Mutating a nanobody against the response regulator DivK

The target is the bacterial polar-differentiation response regulator DivK: MKGNVTKQKPCVLIVEDDKENQKYLGLILKKNYDVEFCDSSTSFFDLLAQKQYSAIIMDITLKGEKNGLELTRELKNSKVYKNIPVVALSAHVFSQDRTKALDAGVKVYLTKPVDNKTLINTLHNLVKPGVIKK

The starting binder is a nanobody, numbered sequentially along its chain: QVQLQESGGGLVQAGGSLRLSCAASGTTVSDNIMGWYRQAPGKEREFVAAILSSGYTIYADSVKGRFTISRDNAKNTVYLQMNSLKPEDTAVYYCAVNRGYGLRSGNAEYWGQGTQVTVSS

This is the structural model for those sequences.
Amino acid sequence: MKGNVTKQKPCVLIVEDDKENQKYLGLILKKNYDVEFCDSSTSFFDLLAQKQYSAIIMDITLKGEKNGLELTRELKNSKVYKNIPVVALSAHVFSQDRTKALDAGVKVYLTKPVDNKTLINTLHNLVKPGVIKK
Amino acid sequence: QVQLQESGGGLVQAGGSLRLSCAASGTTVSDNIMGWYRQAPGKEREFVAAILSSGYTIYADSVKGRFTISRDNAKNTVYLQMNSLKPEDTAVYYCAVNRGYGLRSGNAEYWGQGTQVTVSS
């Protein structure tokens, strides 16, 4: 349709290197969000620079040169990106892992396996409704 | 008022080097995503390189390994070191402050006036 303003879904970047977890997270979120995946630390900032993301879901046990906490610290050191909320997903349940994530600038820490309702509600509370300006 | 002033362009032989400078005023280069773009006659403007506020650098495939973006925060200046220049690098080069998305498509808030680079064969 020509000339209309289309209400766009907020875009969420999921940093996750497990393909089955990517598929699962995509299925539960795609109704309300445009979902994009990042499977490595080497592409993270290149992807950030291409699209406007309303939130990041970060698997903090991401393998590679930089883990999810290191990526989060770098994100939070960026004046341009520091306000993008980060939801951490972790298999680690101990309190010191949670504390390290919050100190890195994670907004919400969720343990795996994450309940669908919990994840959806978490994103709802973090991603404010609005028109995404081009 | 944000202003970006490019300098350092010129005529150079293929295989040679040039260093472009972009002096910024009214904004702090380290707080922004600073980019270099170029436009050859009759072609669309294309992405060359960017440096993010974190210091992370991004390059177009066509210049990777030959060009280096850097900045001097004390001088509020961004640089583009261009080595192993080819005739295909001939273009007007623009400094820009990127909006934080659409980097490779040139979604910039502020543009410089451009500096001409001409690479002769």

Every structure and every binding outcome described here is a computational prediction, and none has been measured.

The first trial is G102R, with which affinity for the target will probably fall sharply. G102 lies in the binder's CDR3, where its backbone hydrogen-bonds to the backbone of target A49 and Q50, at the end of a helix. With arginine there, no reliable pose is found for the complex. Backbone pairing brings the chains very close, so the likely explanation is that a long side chain has no room, or that the loop needs a shape that glycine adopts most easily. G102 stays.

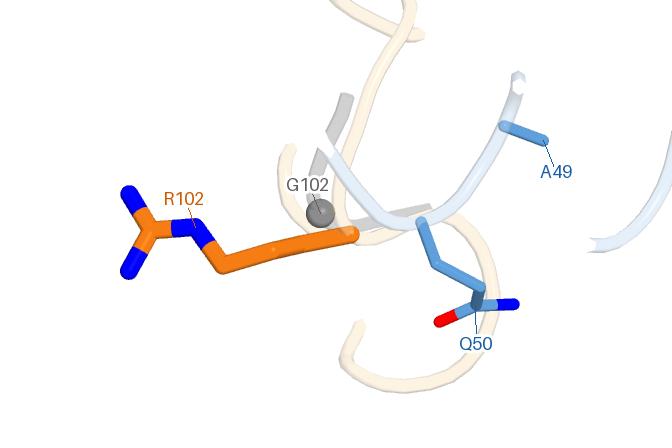
G102R beside target A49 and Q50, with the old side chain in gray, the new one in orange and target residues in blue, as in all the close-ups. Each close-up shows one of several predicted models, with close polar atoms joined by dashes; a bond that most other predictions lack is treated as absent in the text.

The next trial puts I58F in the binder's CDR2, and predicted binding is far below that of the starting design. I58 rests against D46 on the same target helix, whereas the phenylalanine variant cannot be docked with confidence. Both side chains are hydrophobic, but a rigid, flat ring may not fit the space that a compact, branched isoleucine occupies. The mutation is dropped.

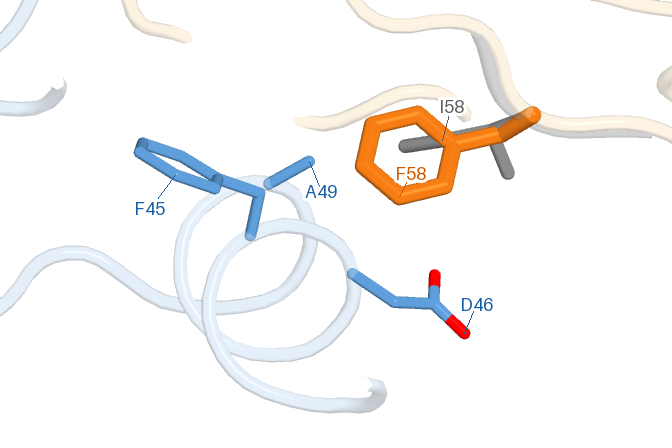
I58F laid onto the earlier design's pose, with target F45, D46 and A49.

With S53E, the binder's modelled hold on the target loosens greatly. The small serine at this CDR2 position hydrogen-bonds to S78 in a target loop. Glutamate brings both extra length and a negative charge, and the prediction no longer settles on a trustworthy complex. It may reach too far for so close a partner, although this trial alone cannot separate length from charge. Serine is kept.

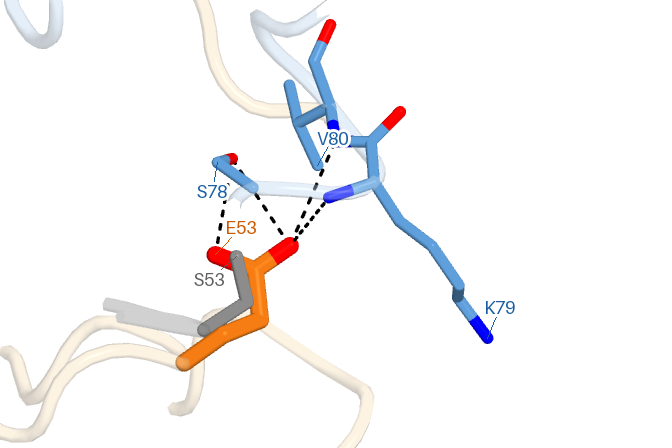
S53E with target S78, K79 and V80.

If G100L is made in CDR3, affinity is expected to drop steeply. The backbone of binder G100 hydrogen-bonds to target Y81, and the leucine variant has no dependable pose. As at position 102, a glycine that binds through its backbone seems to be useful for its small size or its flexibility. It should not be mistaken for a vacancy waiting for a hydrophobic group. The starting design remains the best design so far.

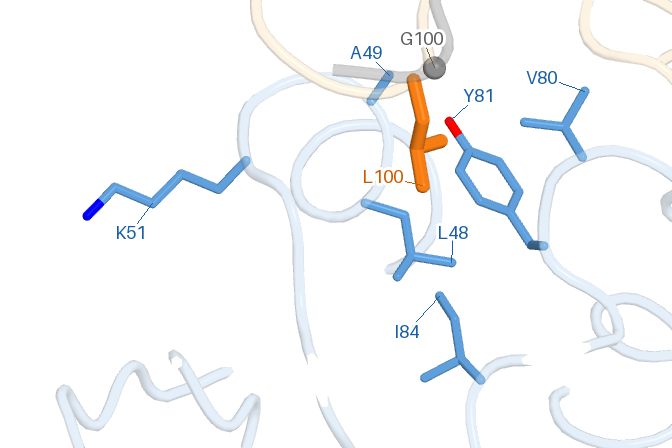
G100L laid onto the earlier design's pose, with target L48, A49, K51, V80, Y81 and I84.

S54N in CDR2 sends predicted binding far above that of the starting design. The original serine only grazes target E74. Asparagine hydrogen-bonds to the backbone of E74 and lies against target N77 and S78, where a helix gives way to a loop. The neighboring binder residue, S53, also gains a hydrogen bond to the backbone of target K79. The amide appears to have just the reach to turn a marginal contact into a specific one, and it may settle the surrounding loop as well. S54N is carried forward.

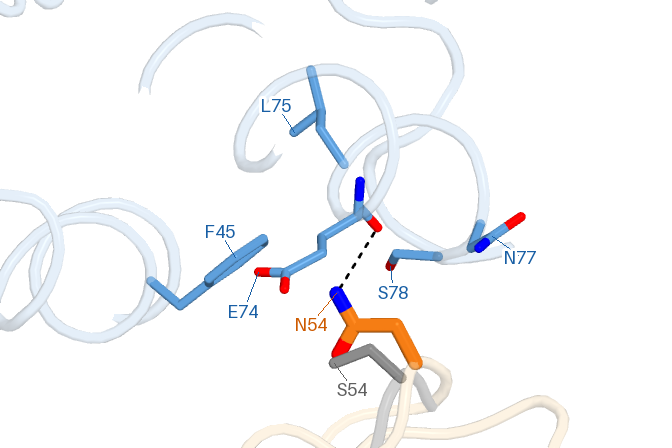
S54N with target F45, E74, L75, N77 and S78.

With N54F, the computed grip becomes much weaker than in the best design so far. Phenylalanine touches target F45 and E74, but it gives up the hydrogen bond to the E74 backbone and the packing against N77 and S78. Binder S53 also loses its bond to the K79 backbone. An aromatic contact with F45 apparently cannot make up for this polar network, so N54 stays.

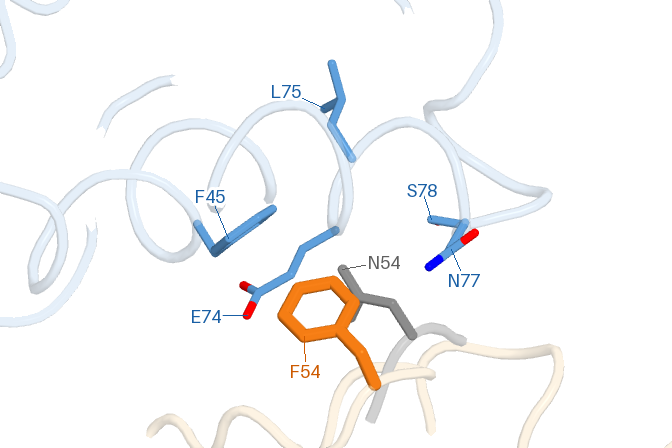
N54F with target F45, E74, L75, N77 and S78.

In the case of Y101F, affinity will probably stay about where it is. This CDR3 tyrosine lies against K51 and Q52 in a target loop, and phenylalanine does the same. The mutation removes only the hydroxyl group, which suggests that the hydroxyl adds little and the ring supplies the contact. With no predicted gain, Y101 is retained.

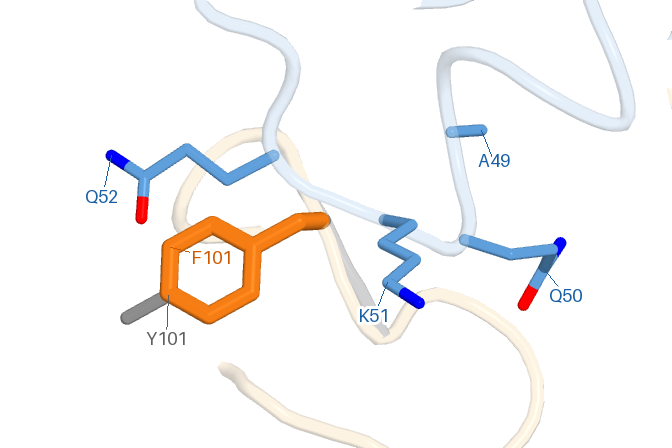
Y101F with target A49, Q50, K51 and Q52.

L103F in CDR3 leaves predicted binding well down on the best design so far. Binder L103 both packs against target A49 and pairs with it backbone to backbone. The phenylalanine variant yields no convincing complex. Since this residue's backbone is held right against the helix, a bulkier side chain plausibly pushes the loop out of position. The mutation is not kept.

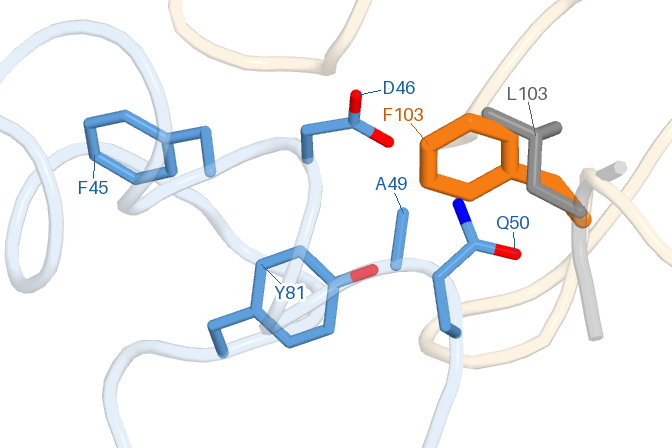
L103F laid onto the earlier design's pose, with target F45, D46, A49, Q50 and Y81.

With D31S, the predicted hold on the target slackens severely. D31, in the binder's CDR1, lies against target K79 and forms a salt bridge with it. Serine is shorter and uncharged, so it cannot replace that pairing, and the variant's placement on the target becomes uncertain. The charge pair seems to be an important anchor, and D31 stays.

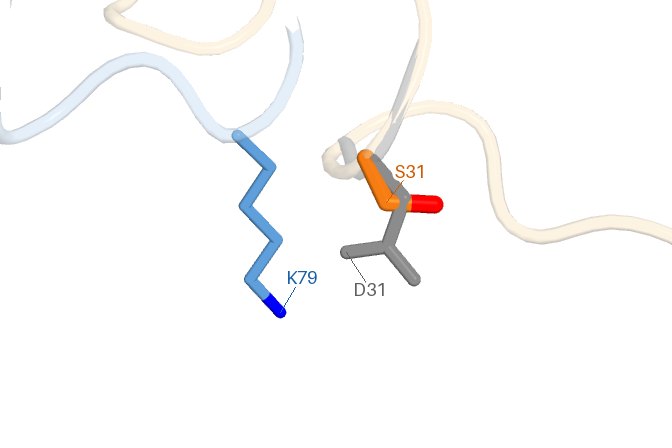
D31S laid onto the earlier design's pose, with target K79.

If S53T is introduced, affinity is likely to remain much the same. Threonine preserves the serine's hydrogen bonds to target S78 and the K79 backbone. It also packs against K79, while binder D31 loses its own packing on that lysine, so the gain and loss may cancel. Position 53 appears to accept a slightly larger polar residue if the bonding group stays close to the backbone. The best design so far keeps its serine.

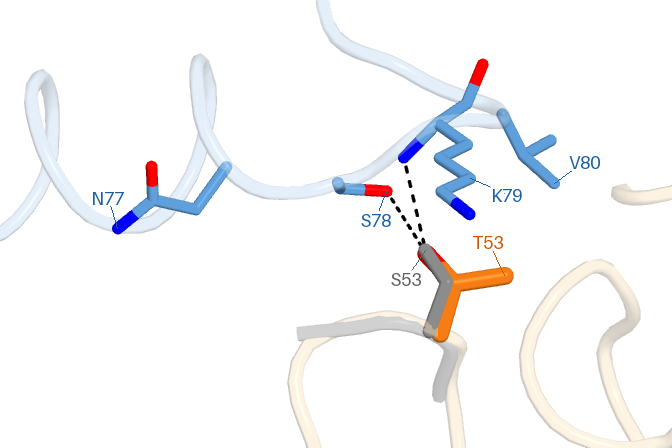
S53T with target N77, S78, K79 and V80.

R104E in CDR3 takes predicted binding down a long way. Binder R104 forms a salt bridge with target D46, packs against Q50 and hydrogen-bonds to Q50 through its backbone. No credible pose emerges with glutamate. Reversing the charge would put one acid beside another, probably turning attraction into repulsion. R104 is kept.

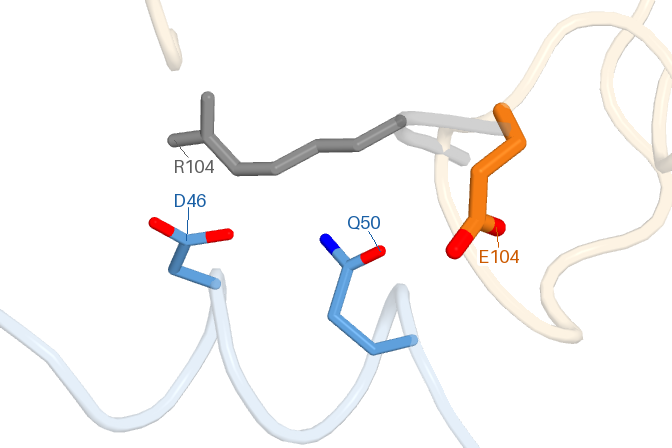
R104E laid onto the earlier design's pose, with target D46 and Q50.

With L52V, the modelled hold is far looser. In the best design so far, this CDR2 leucine touches the aromatic side chains of target F45 and Y81. Valine makes no consistent contact with the target. It is also hydrophobic but is a carbon shorter, and it presumably fails to reach the rings. A conservative-looking mutation can be costly when a contact depends on length, and L52 stays.

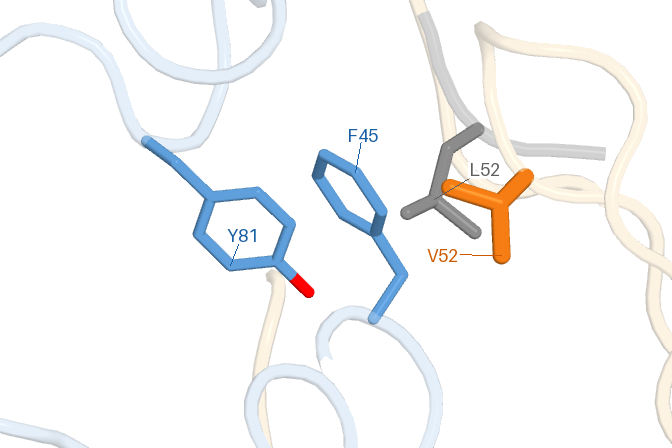
L52V with target F45 and Y81.

In the event of S53D, affinity will probably increase. Aspartate keeps the hydrogen bonds to target S78 and the K79 backbone, adds one to the V80 backbone, and packs against S78 and V80. Over in CDR3, the backbone of binder L103 gains a hydrogen bond to target Q50. A short carboxylate is well suited to accepting bonds from the backbone NH groups of a loop, which may explain the gain. Glutamate has the same charge, so its poor showing now looks like a matter of length, though it was tried before N54 was in place. S53D joins S54N in the best design so far.

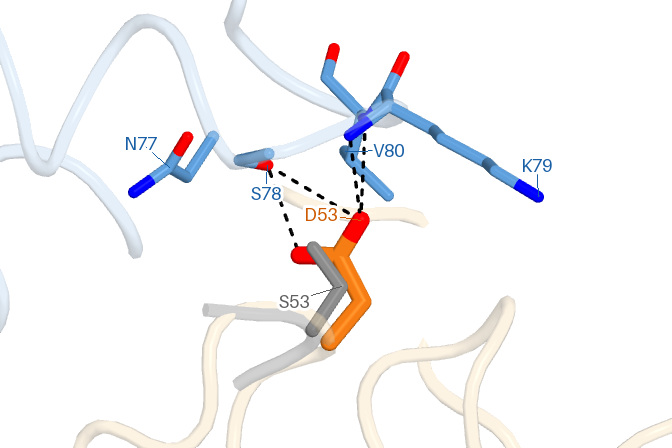
S53D with target N77, S78, K79 and V80.

N54E on this design lowers predicted binding. Glutamate rests against target F45, abandoning the asparagine's hydrogen bond to the E74 backbone and its packing on N77 and S78. The bond from the binder's L103 backbone to target Q50 also disappears. Asparagine can donate a hydrogen bond to a backbone carbonyl, which neither charged glutamate nor phenylalanine can do, and serine seems too short to do it here. An acid may also be unwelcome near target E74 and binder D53. N54 is retained.

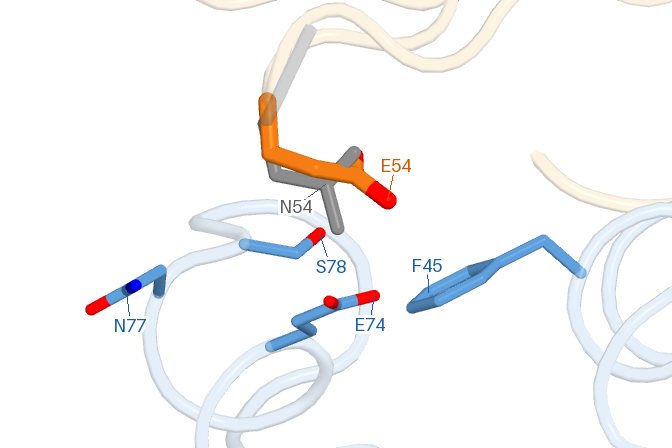
N54E with target F45, E74, N77 and S78.

With L103F, this time alongside D53, the computed hold loosens greatly. A pose is available here, and it shows phenylalanine still touching target A49 but without the leucine's backbone hydrogen bonds to A49 and Q50. Binder G102 and R104 lose their backbone bonds to Q50 too, and D53 no longer packs against target V80. A new contact between binder I58 and target F45 does not compensate. This supports the earlier inference that the ring displaces CDR3 from the helix end. L103 stays.

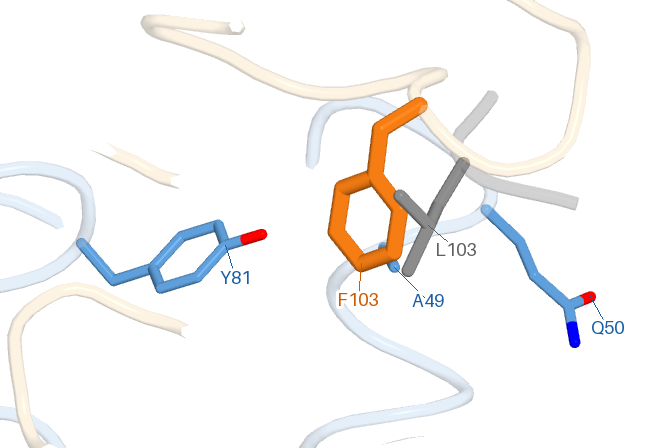
L103F with target A49, Q50 and Y81.

If Y56M is made in CDR2, affinity is expected to hold roughly steady. Binder Y56 packs against target F45 and hydrogen-bonds to the backbone of T42. Methionine keeps the packing and loses the bond. Hydrophobic cover for F45 therefore seems to be the main job here, and a flexible side chain can provide it. Not every hydrogen bond in a model is essential. As nothing is gained, Y56 remains.

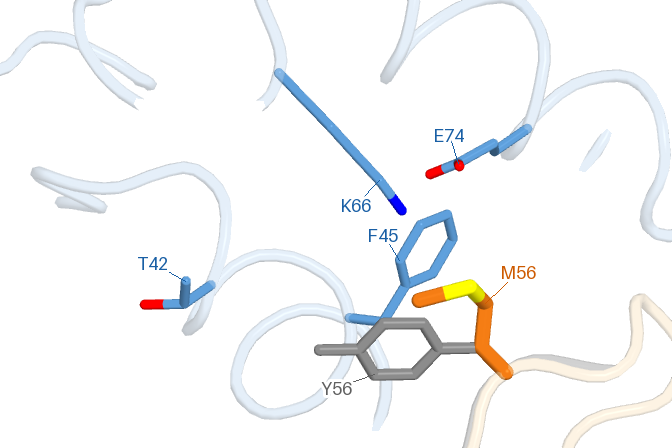
Y56M with target T42, F45, K66 and E74.

Y101H leaves predicted binding level with the best design so far. Histidine lies against target K51 and Q52, just as tyrosine and phenylalanine do. Rings of differing size and polarity all serve, which suggests a tolerant contact with little to gain from swapping among them. Y101 is kept.

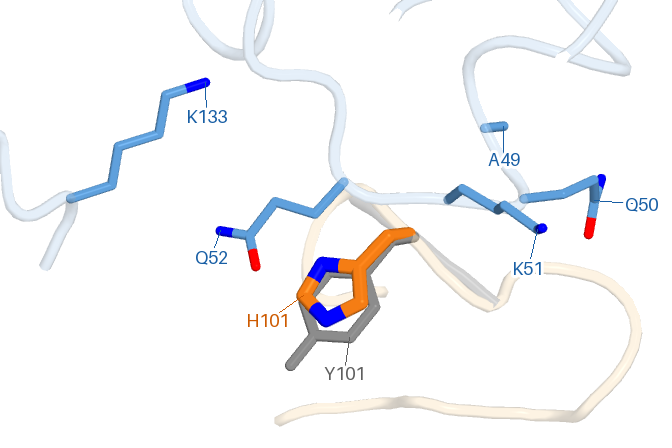
Y101H with target A49, Q50, K51, Q52 and K133.

The best design overall carries S53D/S54N. It has a confidently modelled interface and is predicted to bind far better than the starting nanobody.

Its sequence is: QVQLQESGGGLVQAGGSLRLSCAASGTTVSDNIMGWYRQAPGKEREFVAAILDNGYTIYADSVKGRFTISRDNAKNTVYLQMNSLKPEDTAVYYCAVNRGYGLRSGNAEYWGQGTQVTVSS

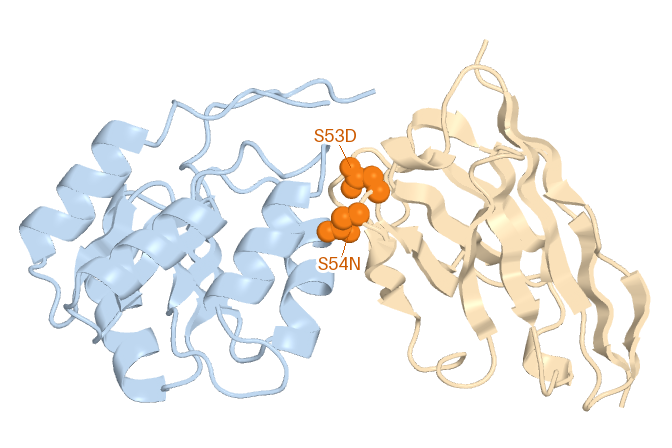
The whole final complex, with the target in pale blue, the binder in pale orange and the side chains that differ from the start as orange spheres.

The predictions favor a binder that closely follows the target's exposed backbone in two places. Along target E74 to V80, they favor short polar side chains in CDR2: aspartate at 53 for S78 and the backbone of K79 and V80, and asparagine at 54 for the backbone of E74. Serine and threonine serve less well at 53, while glutamate at either position and phenylalanine at 54 are best avoided. Around target A49, Q50 and Y81, they favor a CDR3 that can bond through its own backbone, with glycine at 100 and 102 and leucine at 103. The bulkier residues tried at these positions are all predicted to be very costly.

The models also favor opposite charges at the flanks, with binder D31 facing target K79 and binder R104 facing target D46. Neutralizing the first or reversing the second should be avoided. The packing contacts call for the right shape: leucine rather than valine at 52 to reach target F45, and isoleucine rather than phenylalanine at 58 beside target D46. Binder I33 lies against target V80 and Y81, but its preferences are untested. The predictions allow the most freedom at 56, where tyrosine or methionine covers target F45, and at 101, where tyrosine, phenylalanine or histidine can rest against target K51 and Q52.